Side-chain requirements of a minibinder against THEM4

The site considered here on the acyl-coenzyme A thioesterase THEM4 mixes positive charge with nonpolar surface. Lysines and arginines on its strands and an adjoining loop lie beside leucine, valine, methionine and tyrosine. The chemical problem for the 91-residue minibinder is to cover the nonpolar groups without leaving the neighboring charges cut off from both water and partners. All structures and outcomes below are model predictions, and none has been checked by experiment.

Target sequence: MNPLASTANRCFVCGNGNPIGLNVRFRLDGDVCRAEFTPGEAHVGYDGVTHGGILFSLLDDVMANYVFLRGERCYTAKAEVRYRAALPVGIRVALEGRQVRRKGRLVVLQGRVIRADTDEVVAEATGSFMVEDQQEHKGMVERARPPGAI

Starting binder sequence: NVDSDGNVIVDEQFRFMFLTTMEALRNIRDVFEAEVRRGDYDSDDIDFYLNAVDIFYDHLRYVAPRLYSRSERRRLRRAIDDLERLIRREQ

The predicted pose of the binder on its target:
Amino acid sequence: MNPLASTANRCFVCGNGNPIGLNVRFRLDGDVCRAEFTPGEAHVGYDGVTHGGILFSLLDDVMANYVFLRGERCYTAKAEVRYRAALPVGIRVALEGRQVRRKGRLVVLQGRVIRADTDEVVAEATGSFMVEDQQEHKGMVERARPPGAI
Amino acid sequence: NVDSDGNVIVDEQFRFMFLTTMEALRNIRDVFEAEVRRGDYDSDDIDFYLNAVDIFYDHLRYVAPRLYSRSERRRLRRAIDDLERLIRREQ
């Protein structure tokens, strides 16, 4: 298990310690970070459709967890999301996160939310993440995420 | 809160963010310069580095004024400007 995963205990998406969290469990499958999620009534935005913010949070976290599960910490520097289709609550989705390119501490990842029943991509994102060196923070801040790295 | 020089004293999380950003920028510059020395880059690499510069300028423009001191903002700007200049020389 990734030793850095314990620092995300309060994460809205994957934290076990967040009482309103989505409780998503991420894993690495080769070079792809994967998880599953089924939005419920609490995640509705409009007319039984999953709120776009929920979809974005899933996309951000599947990309970030690609980095976390490889033993690094990061924060989101920039992300762009495209909503391709409405996702009714109650529909199971697969989440995929992949590295597109990396140079030094800047890594670009792609995330996708895919309906499990149709294989349709309902949302996708590209994110730029700043990777942190643990030694840079030993005397100051523990492994908590910065405010801008959801 | 402000320090004795009038600079805003920010949460440790934001100071952590500044330090992490500066280290990432320095690291990216080091990687870029090594690729140039080796001749091991193409136009896609140059485009990646220019996009990285844009990300750092966005951080400077939209994040830094609220979180970083004047001297920190000046240091960040200078580092970004220097990196951009080096990259554009290779276009």

Mutations are always in the binder. Each mutant is compared with the parent, meaning the best design up to that point.

(1) On a first look, p.Phe16Asn/p.Tyr49His/p.Phe56Ala seems neutral for predicted binding. Binder loop residue Phe16 rests on target Glu132, whereas asparagine only grazes target His137 and Val141. In the second helix, His49 keeps the tyrosine's contact with target Lys103, but Ala56 loses the phenylalanine's contact with target Met130. The binder shifts and its Thr20 gains a hydrogen bond to target Glu132, which may offset the losses. The parent is retained.

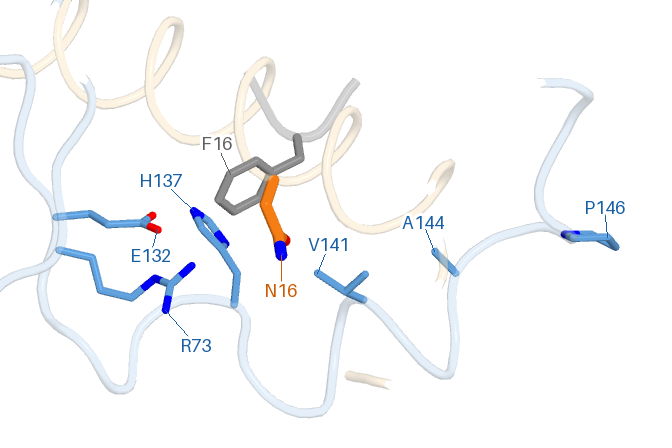
The p.Phe16Asn site with target Glu132, His137 and Val141, showing the old side chain in gray, the new one in orange and target residues in blue. Each close-up shows one of several predicted models, with close polar atoms joined by dashes; the text counts only contacts that most of the models share.

(2) The binder with p.Glu23Leu/p.Ala24Gly should bind far less avidly than the parent. In the parent's first helix, Glu23 brushes target Arg105 and Ala24 packs against it. The mutant has no reliable modelled placement and is discarded. Leucine removes a negative charge near the arginine, while glycine removes a methyl group and tends to destabilize helices, so either could be responsible.

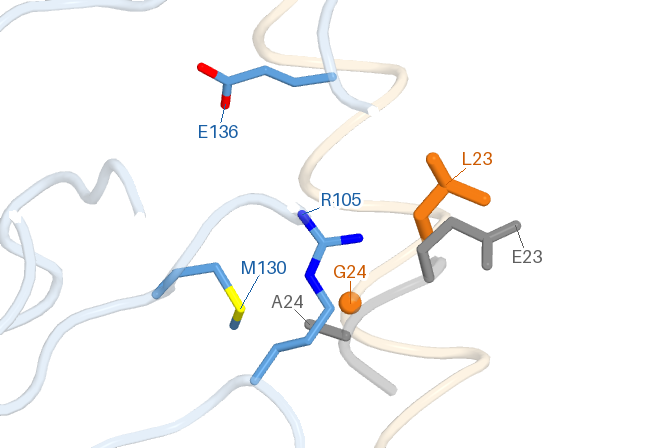
The p.Glu23Leu/p.Ala24Gly sites with target Arg105, Met130 and Glu136.

(3) For p.Arg15Pro, the predicted effect on binding is favorable. Neither side chain at this loop position makes a persistent target contact, but the binder settles differently. Its Asn51 now hydrogen-bonds to target Lys78 and Ser128, and its Phe16 reaches target Met140. Binder Thr20 and Ala24 lose their packing on target Glu132 and Arg105, respectively. The benefit is presumably indirect, from a stiffer loop or from less positive charge on a binder facing a basic site. This mutant becomes the parent.

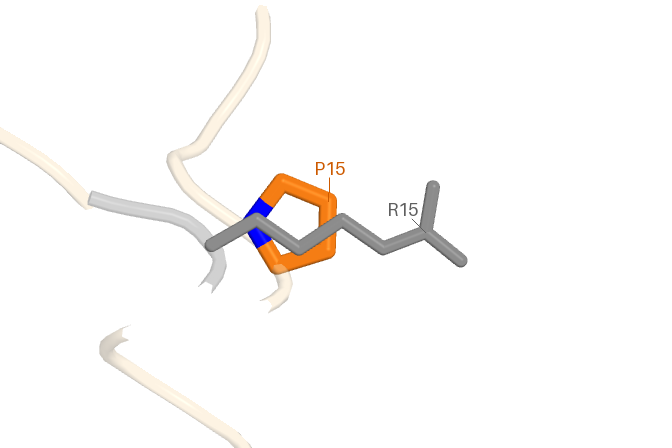
The p.Arg15Pro site, with the earlier binder superimposed on the new pose and no target residue near enough to draw.

(4) Introducing p.Val8Ile/p.Val10Ile is expected to leave binding steady. Both positions lie in the binder's second strand, and neither holds a lasting target contact before or after, although the pose moves. Isoleucine keeps the branched shape that suits a strand, and its extra carbon apparently finds nothing useful to cover. The parent stays.

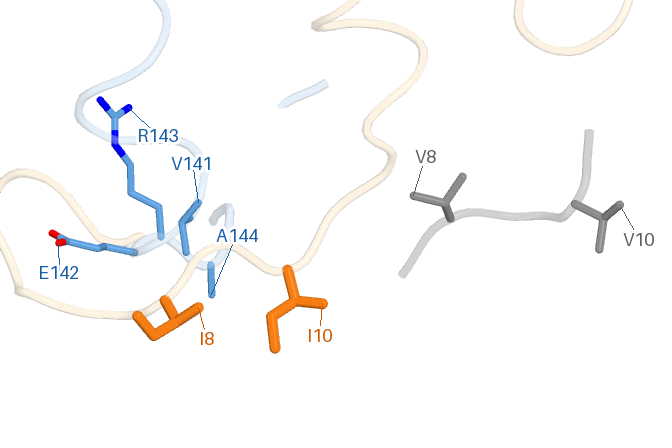
The p.Val8Ile/p.Val10Ile sites near target Val141, Glu142, Arg143 and Ala144, with the earlier binder superimposed on the new pose.

(5) All told, the p.Phe48Gly mutant is predicted to bind far more weakly. Phe48, in the binder's second helix, lies across target Arg101, Arg102, Lys103, Leu106 and Val108. A ring suits this patch because the stems of arginine and lysine are themselves hydrocarbon. With glycine, no dependable complex is obtained, probably because the patch is uncovered and the helix weakened. Phe48 is kept.

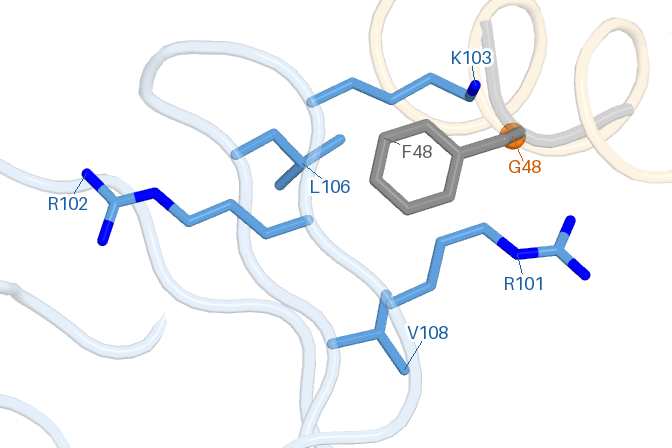
The p.Phe48Gly site, superimposed on the parent's pose, with target Arg101, Arg102, Lys103, Leu106 and Val108.

(6) At a glance, p.Val8Ile/p.Ile9Val seems to make no difference to predicted binding. These adjacent binder strand residues have no regular contact with the target in either design. Moving a carbon from one to the other changes little chemically, and the mutant is not taken forward.

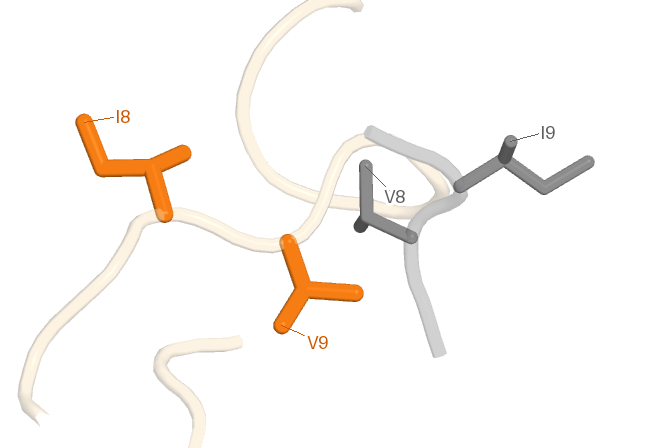
The p.Val8Ile/p.Ile9Val sites, with the earlier binder superimposed on the new pose and no target residue within drawing range.

(7) With p.Asp11Tyr/p.Thr20Tyr/p.Asn27Ser, the binder should hold the target more avidly than the parent does. In the binder strand, Asp11 has no stable partner, whereas tyrosine lies against target Lys78. In the first helix, Thr20 only skims target Arg105, while Tyr20 packs on target Arg105, Glu132 and Met140 and hydrogen-bonds to the backbone of target Val131. Ser27 preserves the asparagine's hydrogen bond to the target Arg105 backbone, but packs on target Gly104 instead of the arginine.

The pose also shifts. Binder Glu23 forms a salt bridge with target Arg105, binder Ala24 moves from target Met130 to that arginine, and binder Asp44 exchanges a backbone hydrogen bond to target Arg101 for a salt bridge. Wider aromatic coverage and better charge pairing plausibly contribute, though no single mutation can be credited. All three enter the parent.

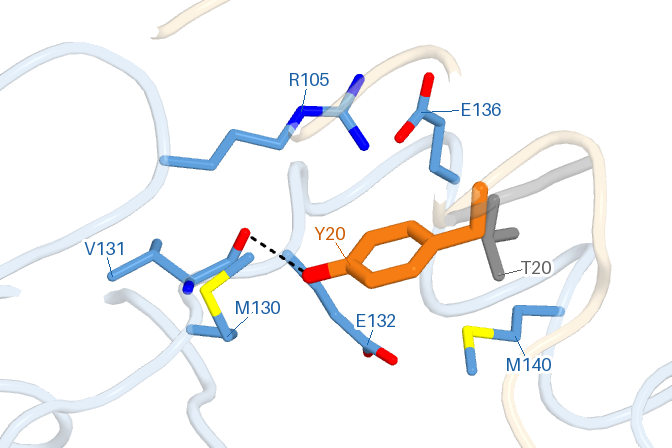
The p.Thr20Tyr site with target Arg105, Val131, Glu132 and Met140.

(8) The computed verdict on p.Glu23Gln/p.Asp45Gln is strongly unfavorable. In the parent, Glu23 pairs with target Arg105, and Asp45 in the second helix pairs with target Arg101 and Lys103. Glutamine can hydrogen-bond but carries no charge, and the mutant cannot be placed on the target with confidence. This suggests that charge matters at one or both positions, and both acids are retained.

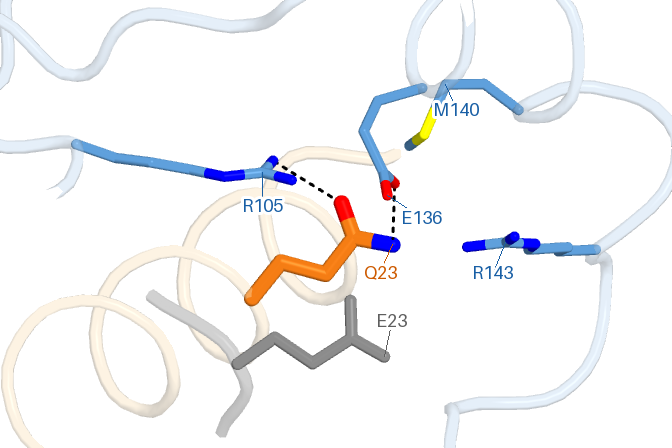
The p.Glu23Gln site with target Arg105, Glu136, Met140 and Arg143.

(9) If p.Phe48Ile/p.Leu67Tyr is introduced, modelled binding holds steady. Of the target patch covered by binder Phe48, isoleucine retains only Arg101, while binder position 67 stays clear of the target. Binder Asp44 also loses its salt bridge to target Arg101, and binder Ile55 leaves target Leu106. The contacts do not explain why these losses cost so little. Comparison with glycine suggests that position 48 needs nonpolar bulk, though not necessarily a ring. The parent is unchanged.

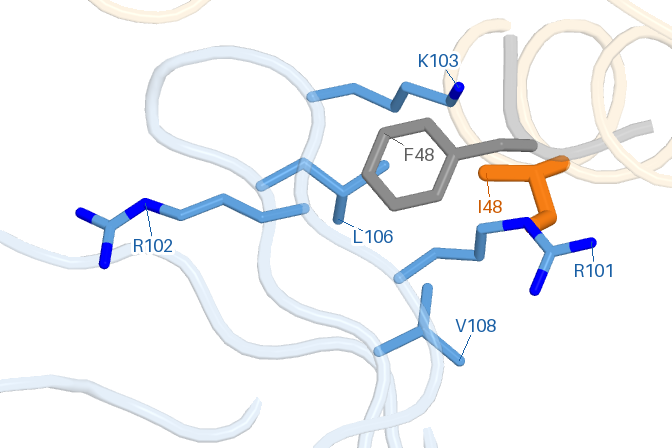
The p.Phe48Ile site with target Arg101, Arg102, Lys103, Leu106 and Val108.

(10) Overall, the p.Glu35Asp/p.Tyr49Trp mutant is expected to bind much more weakly. Both binder positions still engage target Lys103, Asp35 through a salt bridge and Trp49 through packing. The losses lie along the first helix, where binder Tyr20 and Ala24 leave target Arg105 and binder Ser27 leaves target Gly104. A shorter acid or a larger ring may keep hold of the lysine only by displacing that helix. Neither mutation is kept.

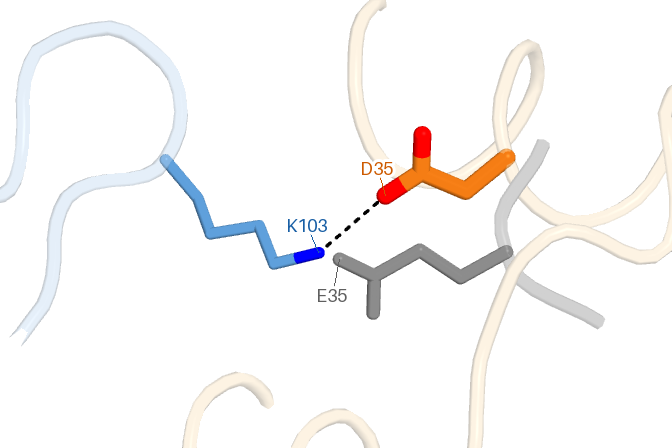
The p.Glu35Asp site with target Lys103.

(11) On inspection, p.Met17Ser/p.Tyr20Arg seems to help predicted binding. Binder loop residue Met17 only grazes target Met140, and serine makes no lasting contact. Arg20 gives up the tyrosine's packing and hydrogen bond, and places a positive charge near target Arg105. Binder Tyr11 gains a hydrogen bond to target Lys78, but the contacts do not readily explain the improvement, and the arginine cannot be assumed to cause it. This mutant becomes the parent.

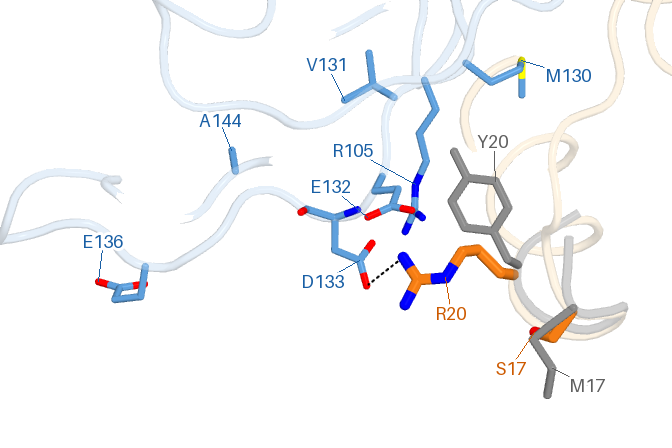
The p.Met17Ser/p.Tyr20Arg sites with target Arg105, Met130, Val131 and Glu132.

(12) The binder carrying p.Tyr57Arg should bind about as avidly as the parent. This second-helix position has no sustained target contact with either side chain. The hydrogen bond from binder Tyr11 to target Lys78 disappears at no evident cost, suggesting that it contributes little. Tyr57 remains.

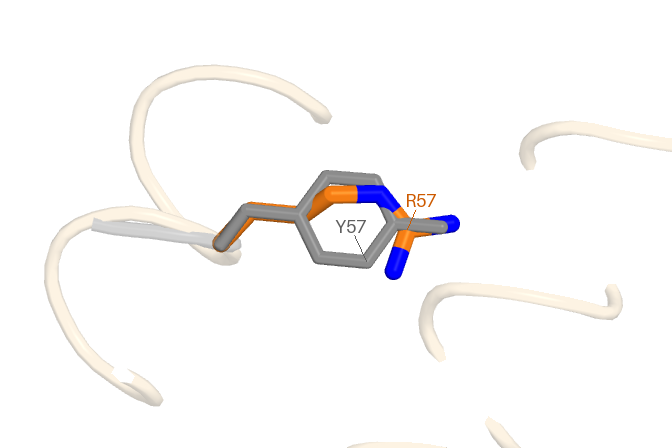
The p.Tyr57Arg site, with no target residue close enough to be drawn.

(13) For p.Asn51Glu, the predicted effect is unfavorable. Asn51, in the binder's second helix, hydrogen-bonds to target Lys78 and Ser128. Glutamate packs on the lysine and forms a salt bridge with it, but loses the serine. New packing of binder Val8 on target Tyr83 and binder Val10 on target Phe56 does not compensate. A short amide that can both donate and accept hydrogen bonds probably fits here better than a longer acid that is costly to remove from water. Asn51 is kept.

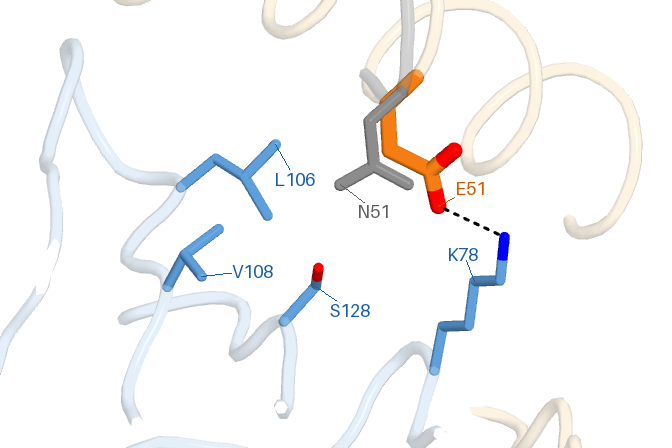
The p.Asn51Glu site with target Lys78, Leu106, Val108 and Ser128.

(14) Introducing p.Val10Ile/p.Ile87Val should leave binding essentially unchanged. In this parent, the backbone of binder Val10 hydrogen-bonds to that of target Ala79. Isoleucine preserves this strand pairing and adds contact with target Phe56, while the bond between binder Tyr11 and target Lys78 lapses. Position 87, in the third helix, is off the interface. Backbone pairing appears indifferent to this small side-chain change, and the parent stays.

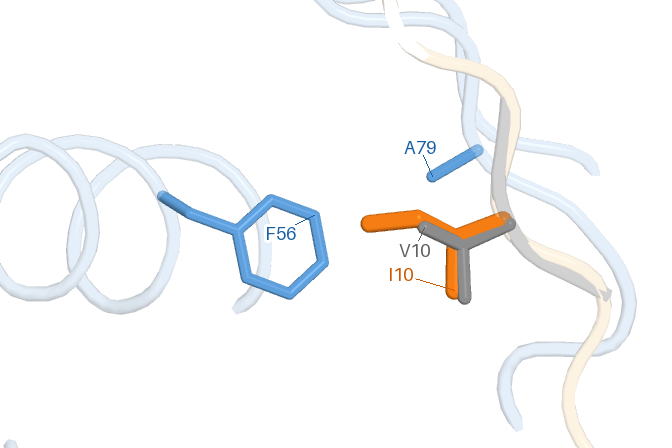
The p.Val10Ile site with target Phe56 and Ala79.

(15) Taken together, p.Asp44Gln/p.Ala52Met/p.Ile55Lys is predicted to weaken binding greatly. Along the parent's second helix, Asp44 pairs with target Arg101, Ala52 just reaches target Leu106, and Ile55 packs on target Ala77, Lys78 and Leu106. The mutant yields no trustworthy binding geometry and is dropped. Methionine may crowd the interface, and lysine would put a positive charge on a largely nonpolar patch beside target Lys78. The lost acid may also count, although mutant 9 tolerates losing its salt bridge.

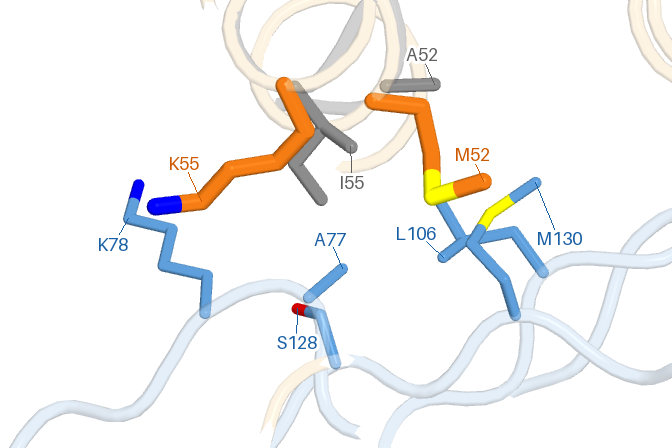
The p.Ala52Met/p.Ile55Lys sites, superimposed on the parent's pose, with target Ala77, Lys78, Leu106 and Met130.

(16) At first sight, p.Ile9Val/p.Glu12Gly/p.Arg20Tyr is neutral for modelled binding. Binder Val9 keeps the isoleucine's contact with target Glu80. In the binder loop, Gly12 retains a backbone hydrogen bond to target Ala77, shedding both the packing on target Thr76 and a like-charge approach to target Asp60. Tyr20 replaces the apparent repulsion from target Arg105 with a hydrogen bond, bonds to the backbones of target Val131 and Asp133, and packs on target Glu132 and Glu136. Binder Val10 gains packing on target Phe56 and Ala79, while binder Tyr11 loses its hydrogen bond. These richer contacts bring no clear advantage, so the parent is retained.

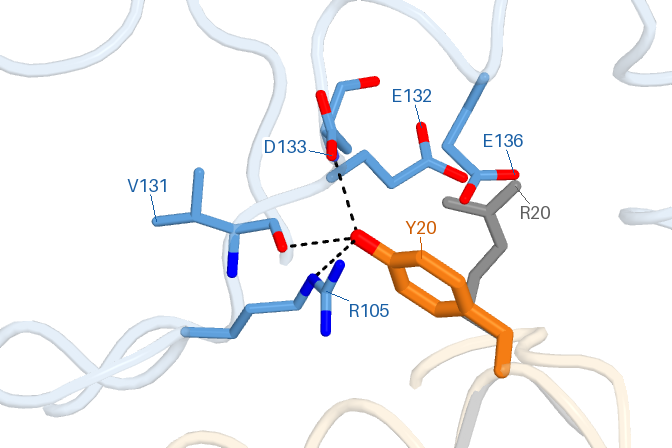
The p.Arg20Tyr site with target Arg105, Val131, Glu132, Asp133 and Glu136, with the earlier binder superimposed on the new pose.

(17) The binder with p.Asn7Gln/p.Val31Leu should bind far less avidly than the parent. In the strand, Gln7 keeps the asparagine's packing on target Arg82 and adds hydrogen bonds to it and to target Glu80. In the first helix, Leu31 touches target Lys103 as valine does, and binder Ile28 now reaches that lysine too. However, binder Ser27 loses its hold on target Gly104 and the Arg105 backbone, and binder Tyr11 loses its hydrogen bond. Leucine may lever the helix away from the target loop, although its effect is not isolated. The mutant is set aside.

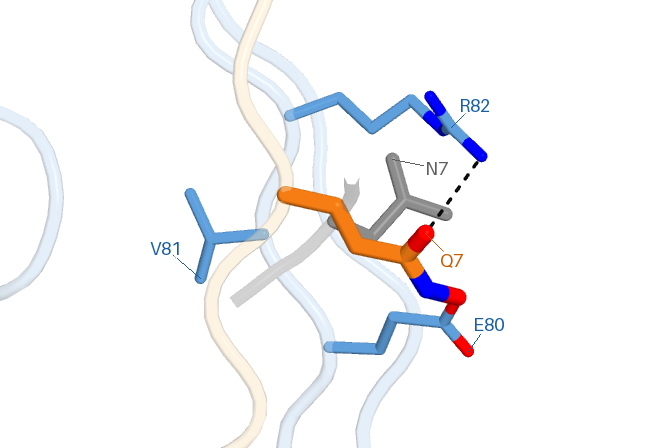
The p.Asn7Gln site with target Glu80, Val81 and Arg82.

(18) The computed verdict on p.Gln13His/p.Val31Pro/p.Ala52Ile is strongly unfavorable. Binder loop residue 13 loses a marginal contact with target Thr76, and Pro31 loses the valine's packing on target Lys103. Binder Ile52 presses on target Lys103 and Leu106, where alanine only brushes the leucine. Binder Ile28 moves from target Leu106 to Lys103, and binder Asp44 and Tyr11 lose their polar bonds to target Arg101 and Lys78. Proline probably distorts the first helix, and extra bulk at position 52 may compete with binder Ile28. The parent stands.

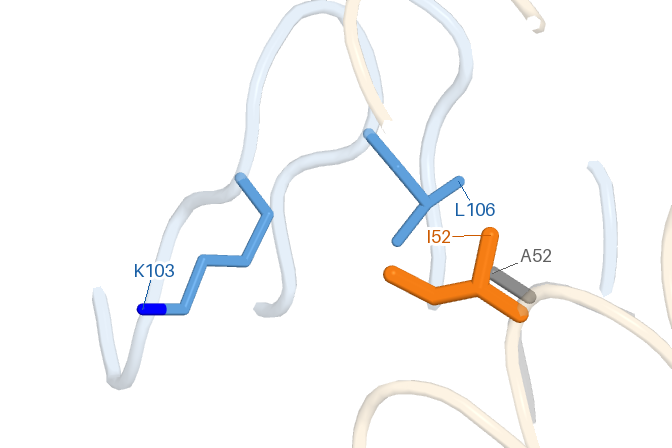
The p.Ala52Ile site with target Lys103 and Leu106.

The best design overall is mutant 11, which differs from the start by p.Asp11Tyr/p.Arg15Pro/p.Met17Ser/p.Thr20Arg/p.Asn27Ser. It is predicted to bind far better than the starting binder, and its interface is modelled with confidence.

Final binder sequence: NVDSDGNVIVYEQFPFSFLRTMEALRSIRDVFEAEVRRGDYDSDDIDFYLNAVDIFYDHLRYVAPRLYSRSERRRLRRAIDDLERLIRREQ

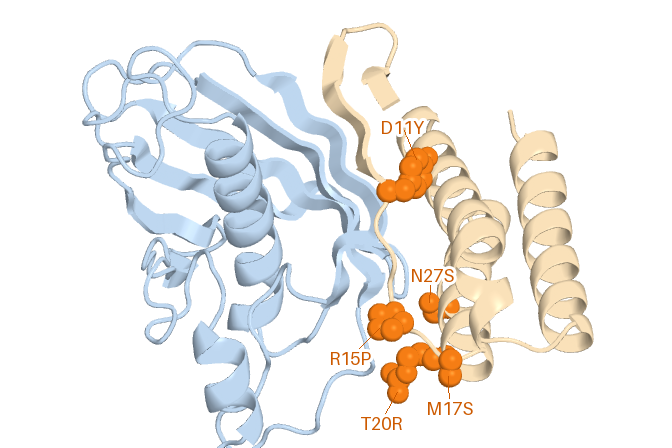
The whole final complex, with the target in pale blue, the binder in pale orange and side chains that differ from the start as orange spheres.

The predictions favor a binder that meets the target's basic residues with acids and covers the surface between them with nonpolar groups. Binder Glu23 faces target Arg105, while binder Glu35, Asp44 and Asp45 surround target Arg101 and Lys103. Binder position 48 wants a substantial nonpolar side chain, either phenylalanine or apparently isoleucine, with Ile28 and Ile55 covering target Leu106. Binder position 51 favors a neutral amide between target Lys78 and Ser128, and Ser27 supplies a hydrogen bond to the target Arg105 backbone.

In the final model, binder Val8, Val10 and Glu12 also pair through their backbones with target Val81, Ala79 and Ala77. Binder Tyr11 lies on target Lys78, and binder Phe14, Pro15 and Phe16 cover target Tyr75. Of these, only the proline is shown on its own to improve predicted binding. Conservative changes at binder positions 8 to 10 are tolerated, as is either tyrosine or arginine at position 20.

The clearest changes to avoid are glycine at binder position 48 and glutamate at 51. On the less certain evidence of combined mutations, the predictions also disfavor neutralizing binder Glu23 or Asp45, enlarging Ala52, replacing Val31 with leucine or proline, placing lysine at 55, and pairing a shorter acid at 35 with tryptophan at 49.